Side-chain edits in a minibinder against phosphate acetyltransferase

A lysine on an exposed β-strand marked the centre of the chosen site on phosphate acetyltransferase from Hyphomicrobiales. The starting design, a 94-residue minibinder, met it with a salt bridge, an aromatic ring and backbone hydrogen bonding. All structures here were computed, and each outcome is a forecast of how binding would change, with no measurement behind it.

Target sequence, possibly a single domain of the enzyme: MRIGARASVSRRFEPAEIAAFHRLAGAPEADASTVPEPLVAGMISHLLGVELPGRGTNYLKQSLDFHHAAPASRALVASVEITRLRPEKHLCDLATTVTCDDGRLIATGRALVYVEDVASREPAPDREAS

Starting binder sequence: LPPAVAVLAFPELDEDAVVYRDRATGRILVPVRAGDGPLTFDEARRLAEEDDDEDFPVPPVPPPLEIPEGFSPAFVRMRRPDGTVQNALFLRRR

The predicted pose of the binder on its target:
Amino acid sequence: MRIGARASVSRRFEPAEIAAFHRLAGAPEADASTVPEPLVAGMISHLLGVELPGRGTNYLKQSLDFHHAAPASRALVASVEITRLRPEKHLCDLATTVTCDDGRLIATGRALVYVEDVASREPAPDREAS
Amino acid sequence: LPPAVAVLAFPELDEDAVVYRDRATGRILVPVRAGDGPLTFDEARRLAEEDDDEDFPVPPVPPPLEIPEGFSPAFVRMRRPDGTVQNALFLRRR
Repeated sequence: MRIGARASVSRRFEPAEIAAFHRLAGAPEADASTVPEPLVAGMISHLLGVELPGRGTNYLKQSLDFHHAAPASRALVASVEITRLRPEKHLCDLATTVTCDDGRLIATGRALVYVEDVASREPAPDREAS
Repeated sequence: LPPAVAVLAFPELDEDAVVYRDRATGRILVPVRAGDGPLTFDEARRLAEEDDDEDFPVPPVPPPLEIPEGFSPAFVRMRRPDGTVQNALFLRRR
């Protein structure tokens, strides 16, 4: 792993998926035309746990500022970039962004993750624990 | 504390995603992709709180009353465009 390493994922959320989330949240009549902020944050969580740093990590905290509501049915691109490494503490800091396919910047923020092998980890490595 | 952790699959988001529902408030804590990291809840919280970046504090969240076996937490703060903040505790399947 190194400062400036990046990974991204593209996903869209359809109104049916958003309505399913709203039913779980006890608000079945809530608007399904926009993606709830927690689902957008989940894209970052997925990216951290699967791609960069990937498996064998704990993500400790995340902060996101939303600049726009995320539209349903449009591709959202979540991206992470390593901004700080603290190998002696097993910590990795990342900048996080979410953009929409229409060019809007949906959200910006940061994440802190625990990674035992910070200095030697490759993006999305094969895991012996799988 | 009257804990209820409803572990609900949400495969449309992530096949390993789970939803944590706080029974006392009815609030949904959001599904996450499983990370399989080694830290316990208390270890993760301690490291997040002891982080030397004072501009990245751990938000206050309701105490987890019971963490299902095989899950680890993540502490998430989301600020909406109108300036309101939502704090969440994401649970990841280990």

The lysine was the target's Lys61. The binder's third strand ran alongside it, pairing with the backbone of target Leu60, Gln62, Leu64 and Phe66. Binder Asp51, Asp52 and Asp53 faced a basic patch including target Arg84, Arg86 and Arg110, while binder Phe10 lay against the target helices bearing Phe21 and Leu39. A script chose the edits, all in the binder, and each variant was built on and compared with the current lead, initially the starting design.

Glu12Gly was predicted to leave the stability of the complex essentially unchanged. The loop glutamate had only grazed target Arg11 and Glu17, and the glycine made a backbone hydrogen bond to target His46 instead. This exchange of peripheral contacts brought no net benefit, and the edit was not kept.

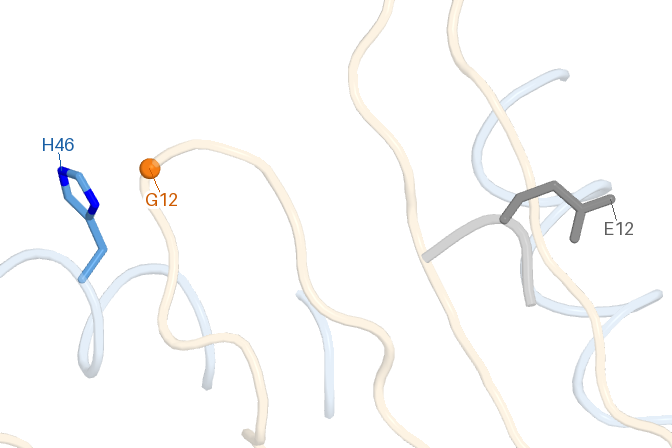
Glu12Gly near target His46, with the old binder laid onto the new pose; in close-ups the old side chain is gray, the new one orange and target residues blue. Only one of the repeated predictions is pictured each time, with dashes for its possible hydrogen bonds; the description keeps to bonds found in a majority of the models.

For Arg33Ala, the prediction was no appreciable change. The arginine, in the binder's second strand, had packed against target His46 and Val50 but sat near the like charge of target Arg55. Alanine gave up both the packing and the repulsion, which may have cancelled, and the salt bridge from binder Arg80 to target Glu37 also lapsed. The current lead stood.

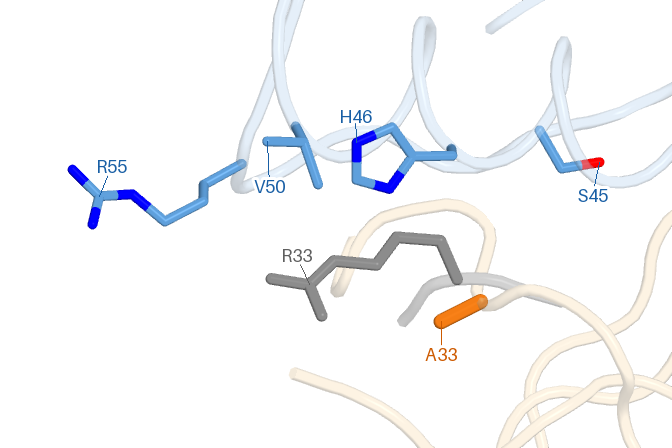
Arg33Ala with target Ser45, His46, Val50 and Arg55.

Val32Ile + Val76Trp was predicted neither to stabilize nor to destabilize the complex. Isoleucine turned a glancing approach to target Ser45 and Tyr59 into real packing. In the pairing strand, tryptophan kept the valine's contact with target Gln62 and also reached Ala41, Tyr59 and Leu64. There was evidently room for larger hydrophobic groups, but filling it earned nothing, and neither edit was retained.

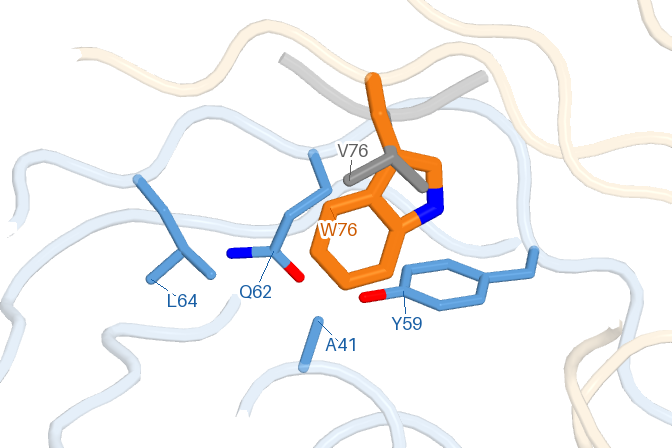
Val76Trp with target Ala41, Tyr59, Gln62 and Leu64.

With Arg33Phe, predicted stability again stayed about level. The ring rested on target Gly49, replacing the arginine's contacts with His46 and Val50. Neither a small nor an aromatic neutral residue had helped here, suggesting that relief of the repulsion from target Arg55 was insufficient by itself. Arginine remained.

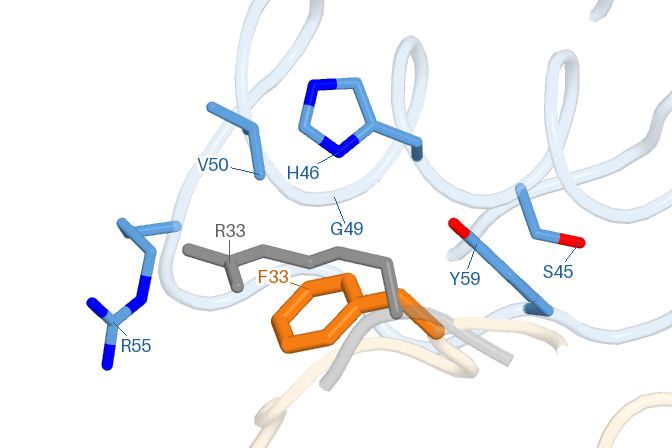
Arg33Phe with target Ser45, His46, Gly49, Val50, Arg55 and Tyr59.

Phe10Gly + Pro31Phe + Asp36Thr + Gln86Gly made little difference to the computed stability. The glycines abandoned the packing of Phe10 on target Ala20, Phe21, Leu24 and Leu39 and of Gln86 on target Pro38, and the new Phe31 found no lasting partner. Thr36 lost the aspartate's hold on target Arg55 and Gly56, while binder Leu47 gained contact with target Leu60. Tolerance of so much loss suggested that the interface depended mainly on other regions. The set was discarded.

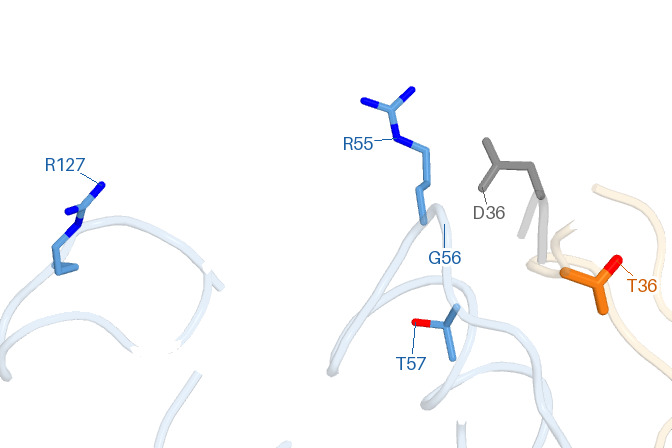
Asp36Thr with target Arg55, Gly56, Thr57 and Arg127.

Phe10Leu + Val30Ala + Met78Leu + Gln86Val was predicted to be roughly neutral. Positions 10, 30 and 86 all ceased to touch the target consistently, the latter two leaving target Pro38. In the pairing strand, Leu78 preserved the methionine's contacts with target Glu37, Pro38 and Phe66 and added Leu64. Once more the binder seemed able to spare Phe10, but the current lead did not change.

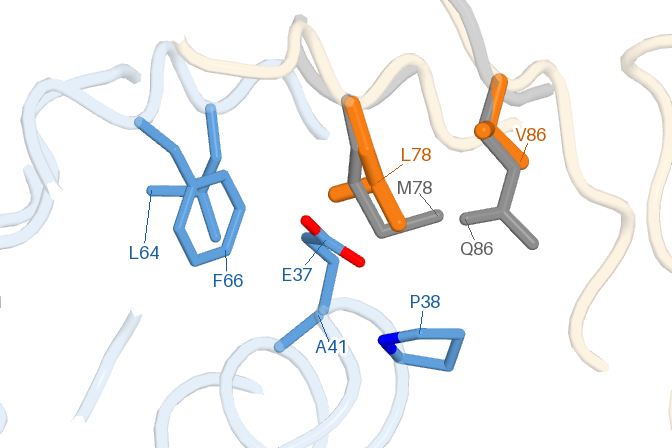
Met78Leu and Gln86Val with target Glu37, Pro38, Ala41, Leu64 and Phe66.

Phe75Gln had no clear predicted effect on the complex. The phenylalanine had packed on target Lys61 while its backbone bonded to Leu60 and Gln62, and glutamine retained only the link to Gln62. Since strand pairing uses main-chain atoms, much of it could plausibly survive a change of side chain. The edit was set aside.

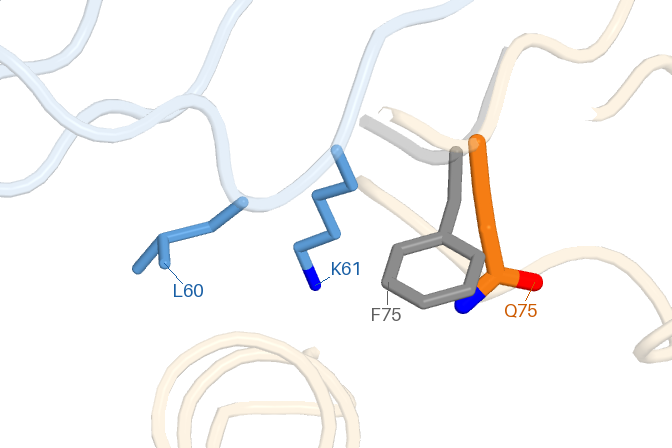
Phe75Gln with target Leu60 and Lys61.

Asp14Gln + Leu39Tyr + Phe75Asp + Arg92Phe was predicted to destabilize the complex and was rejected. Binder Asp14 and Arg92 had made little or no contact, whereas binder Leu39 had packed on target Asn58 and Tyr114, and Phe75 belonged to the pairing strand. The variant could not be placed reliably on the target, so its contacts were unknown. Aspartate is a poor strand former and may have disturbed the pairing where glutamine had not, or tyrosine may have crowded the leucine's site, but no edit could be singled out.

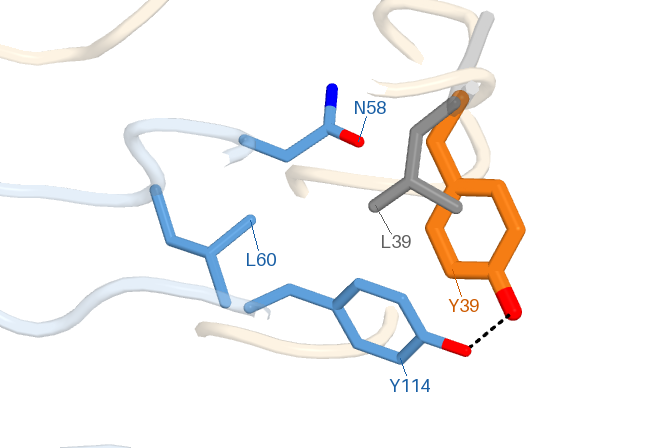
Leu39Tyr with target Asn58, Leu60 and Tyr114.

Leu13Trp + Leu47Phe + Arg77Gln + Arg80Lys left the complex about as stable as before in the prediction. Trp13 traded a backbone hydrogen bond to target Arg11 for packing on Arg11, Gly42 and His46, and Phe47, in the second helix, added target Leu60 to its contact with Tyr114. Gln77 maintained the backbone pairing with target Gln62 and Leu64, while Lys80 touched target Glu37 without the arginine's salt bridge. Extra aromatic surface again yielded no net gain, and none of these edits was adopted.

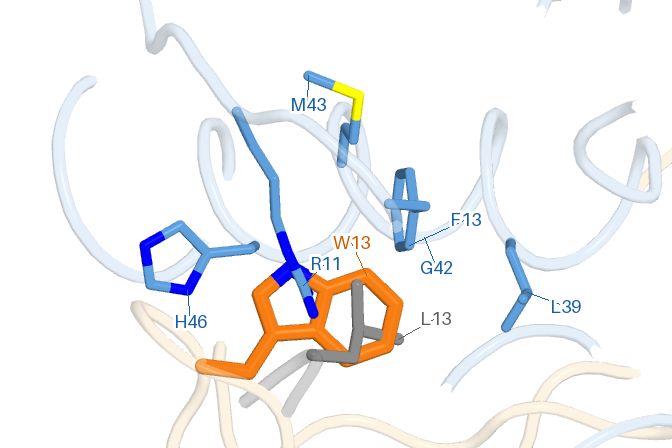
Leu13Trp with target Arg11, Phe13, Leu39, Gly42, Met43 and His46, the old binder laid onto the new pose.

Pro81Glu was not predicted to shift stability noticeably. Just beyond the pairing strand, proline had packed on target Phe66, His67 and His68. Glutamate, which unlike proline has a backbone NH, stayed against the histidines, paired with the backbone of Phe66 and hydrogen bonded to that of target Ala69. The new bonds may only have repaid the loss of proline's rigidity and packing. Proline was kept.

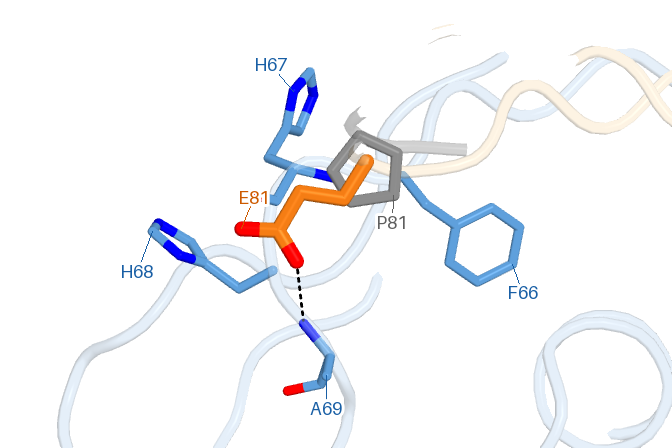
Pro81Glu with target Phe66, His67, His68 and Ala69.

For Leu13Ile + Phe75Tyr, the modelled complex was about as stable as with the current lead. Ile13 lost the backbone bond to target Arg11. Tyr75, like the earlier glutamine, paired only with target Gln62, and binder Ala48 lost its backbone bond to target Lys61. These losses were apparently affordable, though the pair was not carried forward.

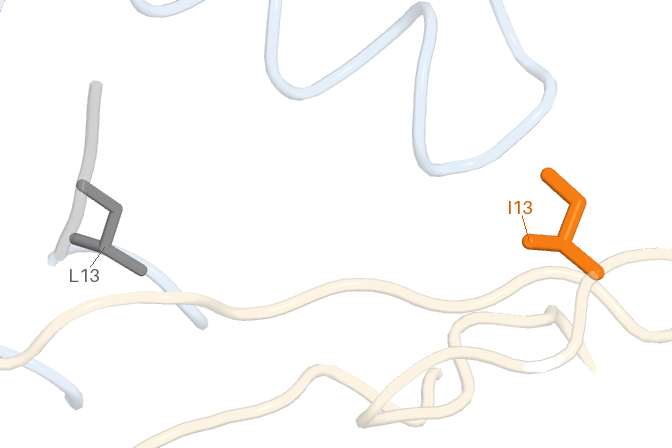
Leu13Ile, with the old binder laid onto the new pose and no target residue near enough to be drawn.

Arg33Leu + Gly37Ala was predicted to stabilize the complex and became the current lead. Leu33 removed the charge near target Arg55 but only brushed Gly49 and Thr57. Ala37 gave up the glycine's backbone bond to target Thr57, and binder Asp36 released target Arg55 and Gly56. Elsewhere, binder Leu47 gained packing on target Leu60, and binder Arg77 on target Ser63. Because other neutral residues at position 33 had not helped, charge removal alone was an unlikely explanation. The loop may have settled more favorably, but the two edits were not tested separately.

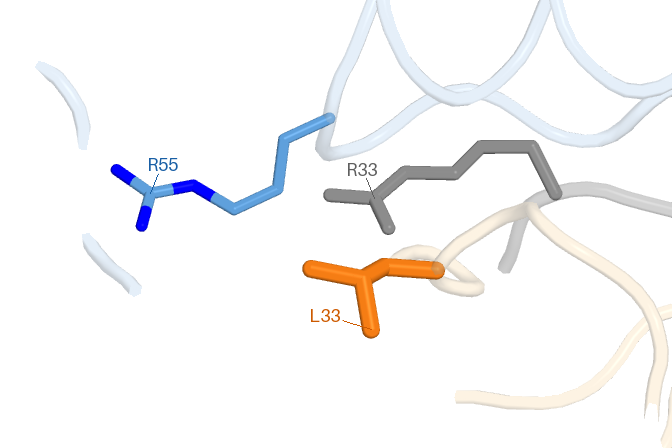
Arg33Leu with target Arg55, the old binder laid onto the new pose.

Met78Leu, now made alone, was predicted to have a negligible effect. As before, leucine added target Leu64 to the methionine's contacts with Glu37, Pro38 and Phe66. This largely nonpolar site seemed to accept either side chain, and methionine stayed.

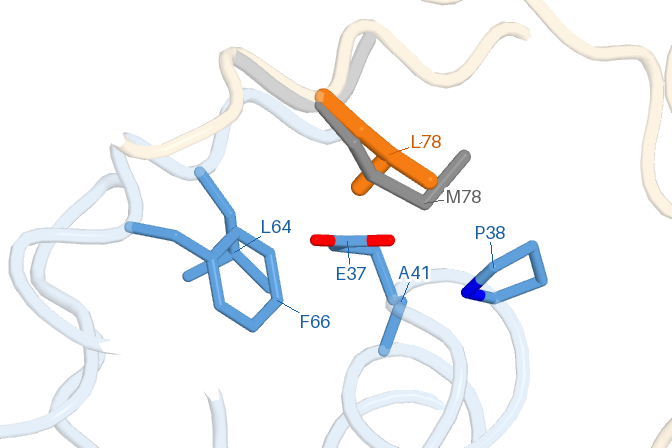
Met78Leu with target Glu37, Pro38, Ala41, Leu64 and Phe66.

Ala44Ser likewise left predicted stability much as it was. In the binder's second helix, both residues merely skimmed target Leu60, a side chain that offers a hydroxyl nothing to bond with. The edit was dropped.

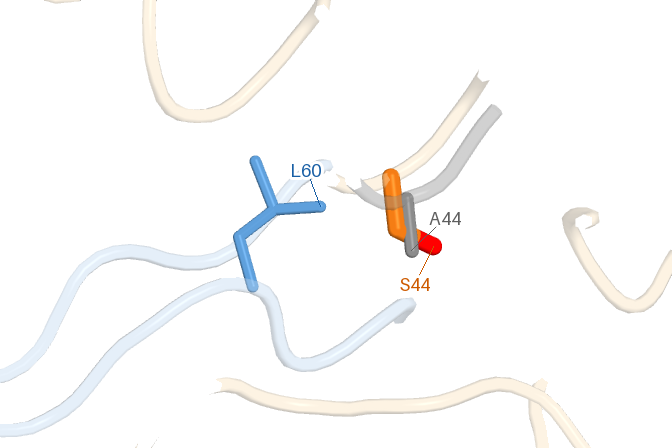
Ala44Ser with target Leu60.

Leu8Glu + Pro31Val + Met78Leu + Phe90Leu was predicted to stabilize the complex, and all four edits entered the current lead. Glu8, in the first helix, packed on target Leu24, which Leu8 had by then left, while position 31 remained out of contact. Leu78 again reached target Leu64, and Leu90 kept target Ala41 but lost the phenylalanine's contacts with Pro38 and Tyr59. The binder shifted on the target, restoring contacts from binder Leu39 to target Asn58 and Tyr114 and a salt bridge from binder Asp52 to target Lys89. As Met78Leu alone had been neutral, the gain presumably required at least one other edit, perhaps acting through this shift.

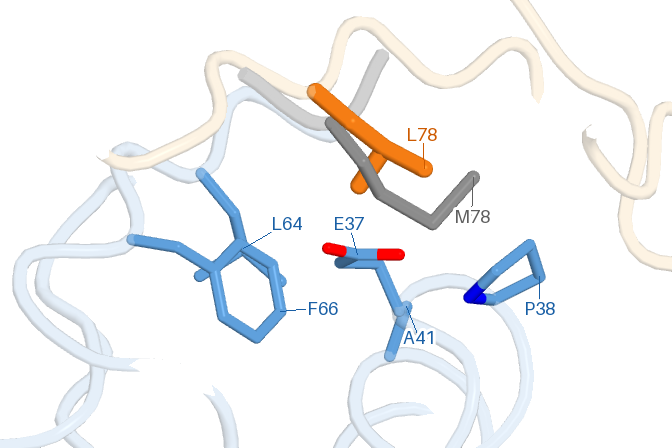
Met78Leu with target Glu37, Pro38, Ala41, Leu64 and Phe66.

Ile28Val + Val32Pro + Leu33Ile + Ala44Arg was predicted to destabilize the complex severely and was rejected. Val28 kept target Phe21 and Ala25 but no longer reached Pro38, and Pro32 and Ile33, replacing residues without steady contacts, hardly touched target His46. Arg44 gained a hydrogen bond to target Asn58 and packing on Leu60, while the salt bridge from binder Asp52 to target Lys89 disappeared. These modest changes did not account for so large a penalty. Proline may have disrupted the binder's second strand, which had tolerated isoleucine at that position, although this was not isolated.

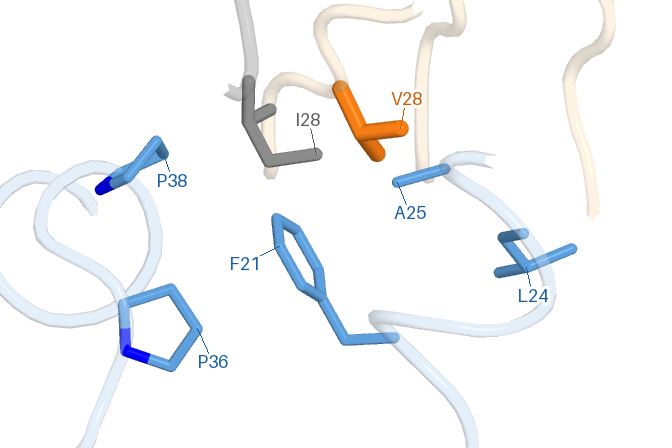
Ile28Val with target Phe21, Leu24, Ala25, Pro36 and Pro38.

Arg80Tyr was predicted to stabilize the complex and gave a new current lead. The arginine, at the end of the pairing strand, was by then packing on target Glu37 without a salt bridge, and tyrosine kept that packing. Further away, binder Ala9 gained a backbone bond to target Arg11 and binder Leu13 met target Phe21, while binder Leu39 loosened its hold on target Asn58 and Tyr114. A rigid ring with good strand propensity may have suited the position better than a flexible cation, though the local contacts did not reveal why.

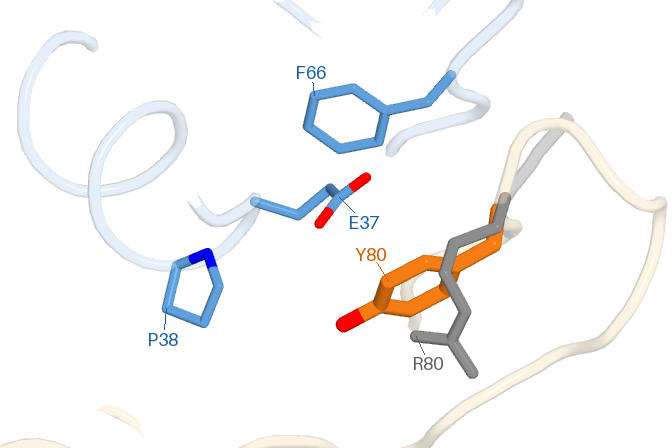
Arg80Tyr with target Glu37, Pro38 and Phe66.

The best design overall thus carried Leu8Glu + Pro31Val + Arg33Leu + Gly37Ala + Met78Leu + Arg80Tyr + Phe90Leu. Its interface was modelled with confidence, and its complex was predicted to be far more stable than the starting one.

Final binder sequence: LPPAVAVEAFPELDEDAVVYRDRATGRILVVVLAGDAPLTFDEARRLAEEDDDEDFPVPPVPPPLEIPEGFSPAFVRLRYPDGTVQNALLLRRR

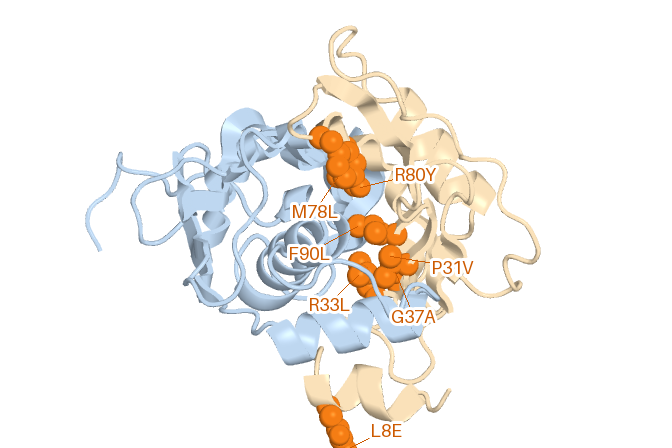
The final complex, with the target pale blue, the binder pale orange and side chains that differ from the start as orange spheres.

Taken together, the predictions favored a binder whose residues 75 to 79 paired with the target strand from Leu60 to Phe66. Along that strand, side chains could vary at binder positions 75 to 77, leucine or methionine suited 78, Arg79 met target Asp65, and tyrosine was preferred at 80, the only gain traced to a single edit. The best design also retained binder Phe56 against target Lys61 and aspartates at 51 to 53 facing Lys61, Arg84, Arg86 and Arg110, although these binder positions were never varied. Nonpolar residues at binder positions 10, 13, 19 and 28 covered the patch around target Phe21, with Phe10 apparently dispensable in the starting design. Leucine at 33 with alanine at 37 was favored as a pair, whereas added bulk or hydrogen bonds did not reliably help. The predictions argued for caution with poor strand formers inside the binder's strands, since aspartate at 75 and proline at 32 each appeared, among other edits, in a destabilizing variant.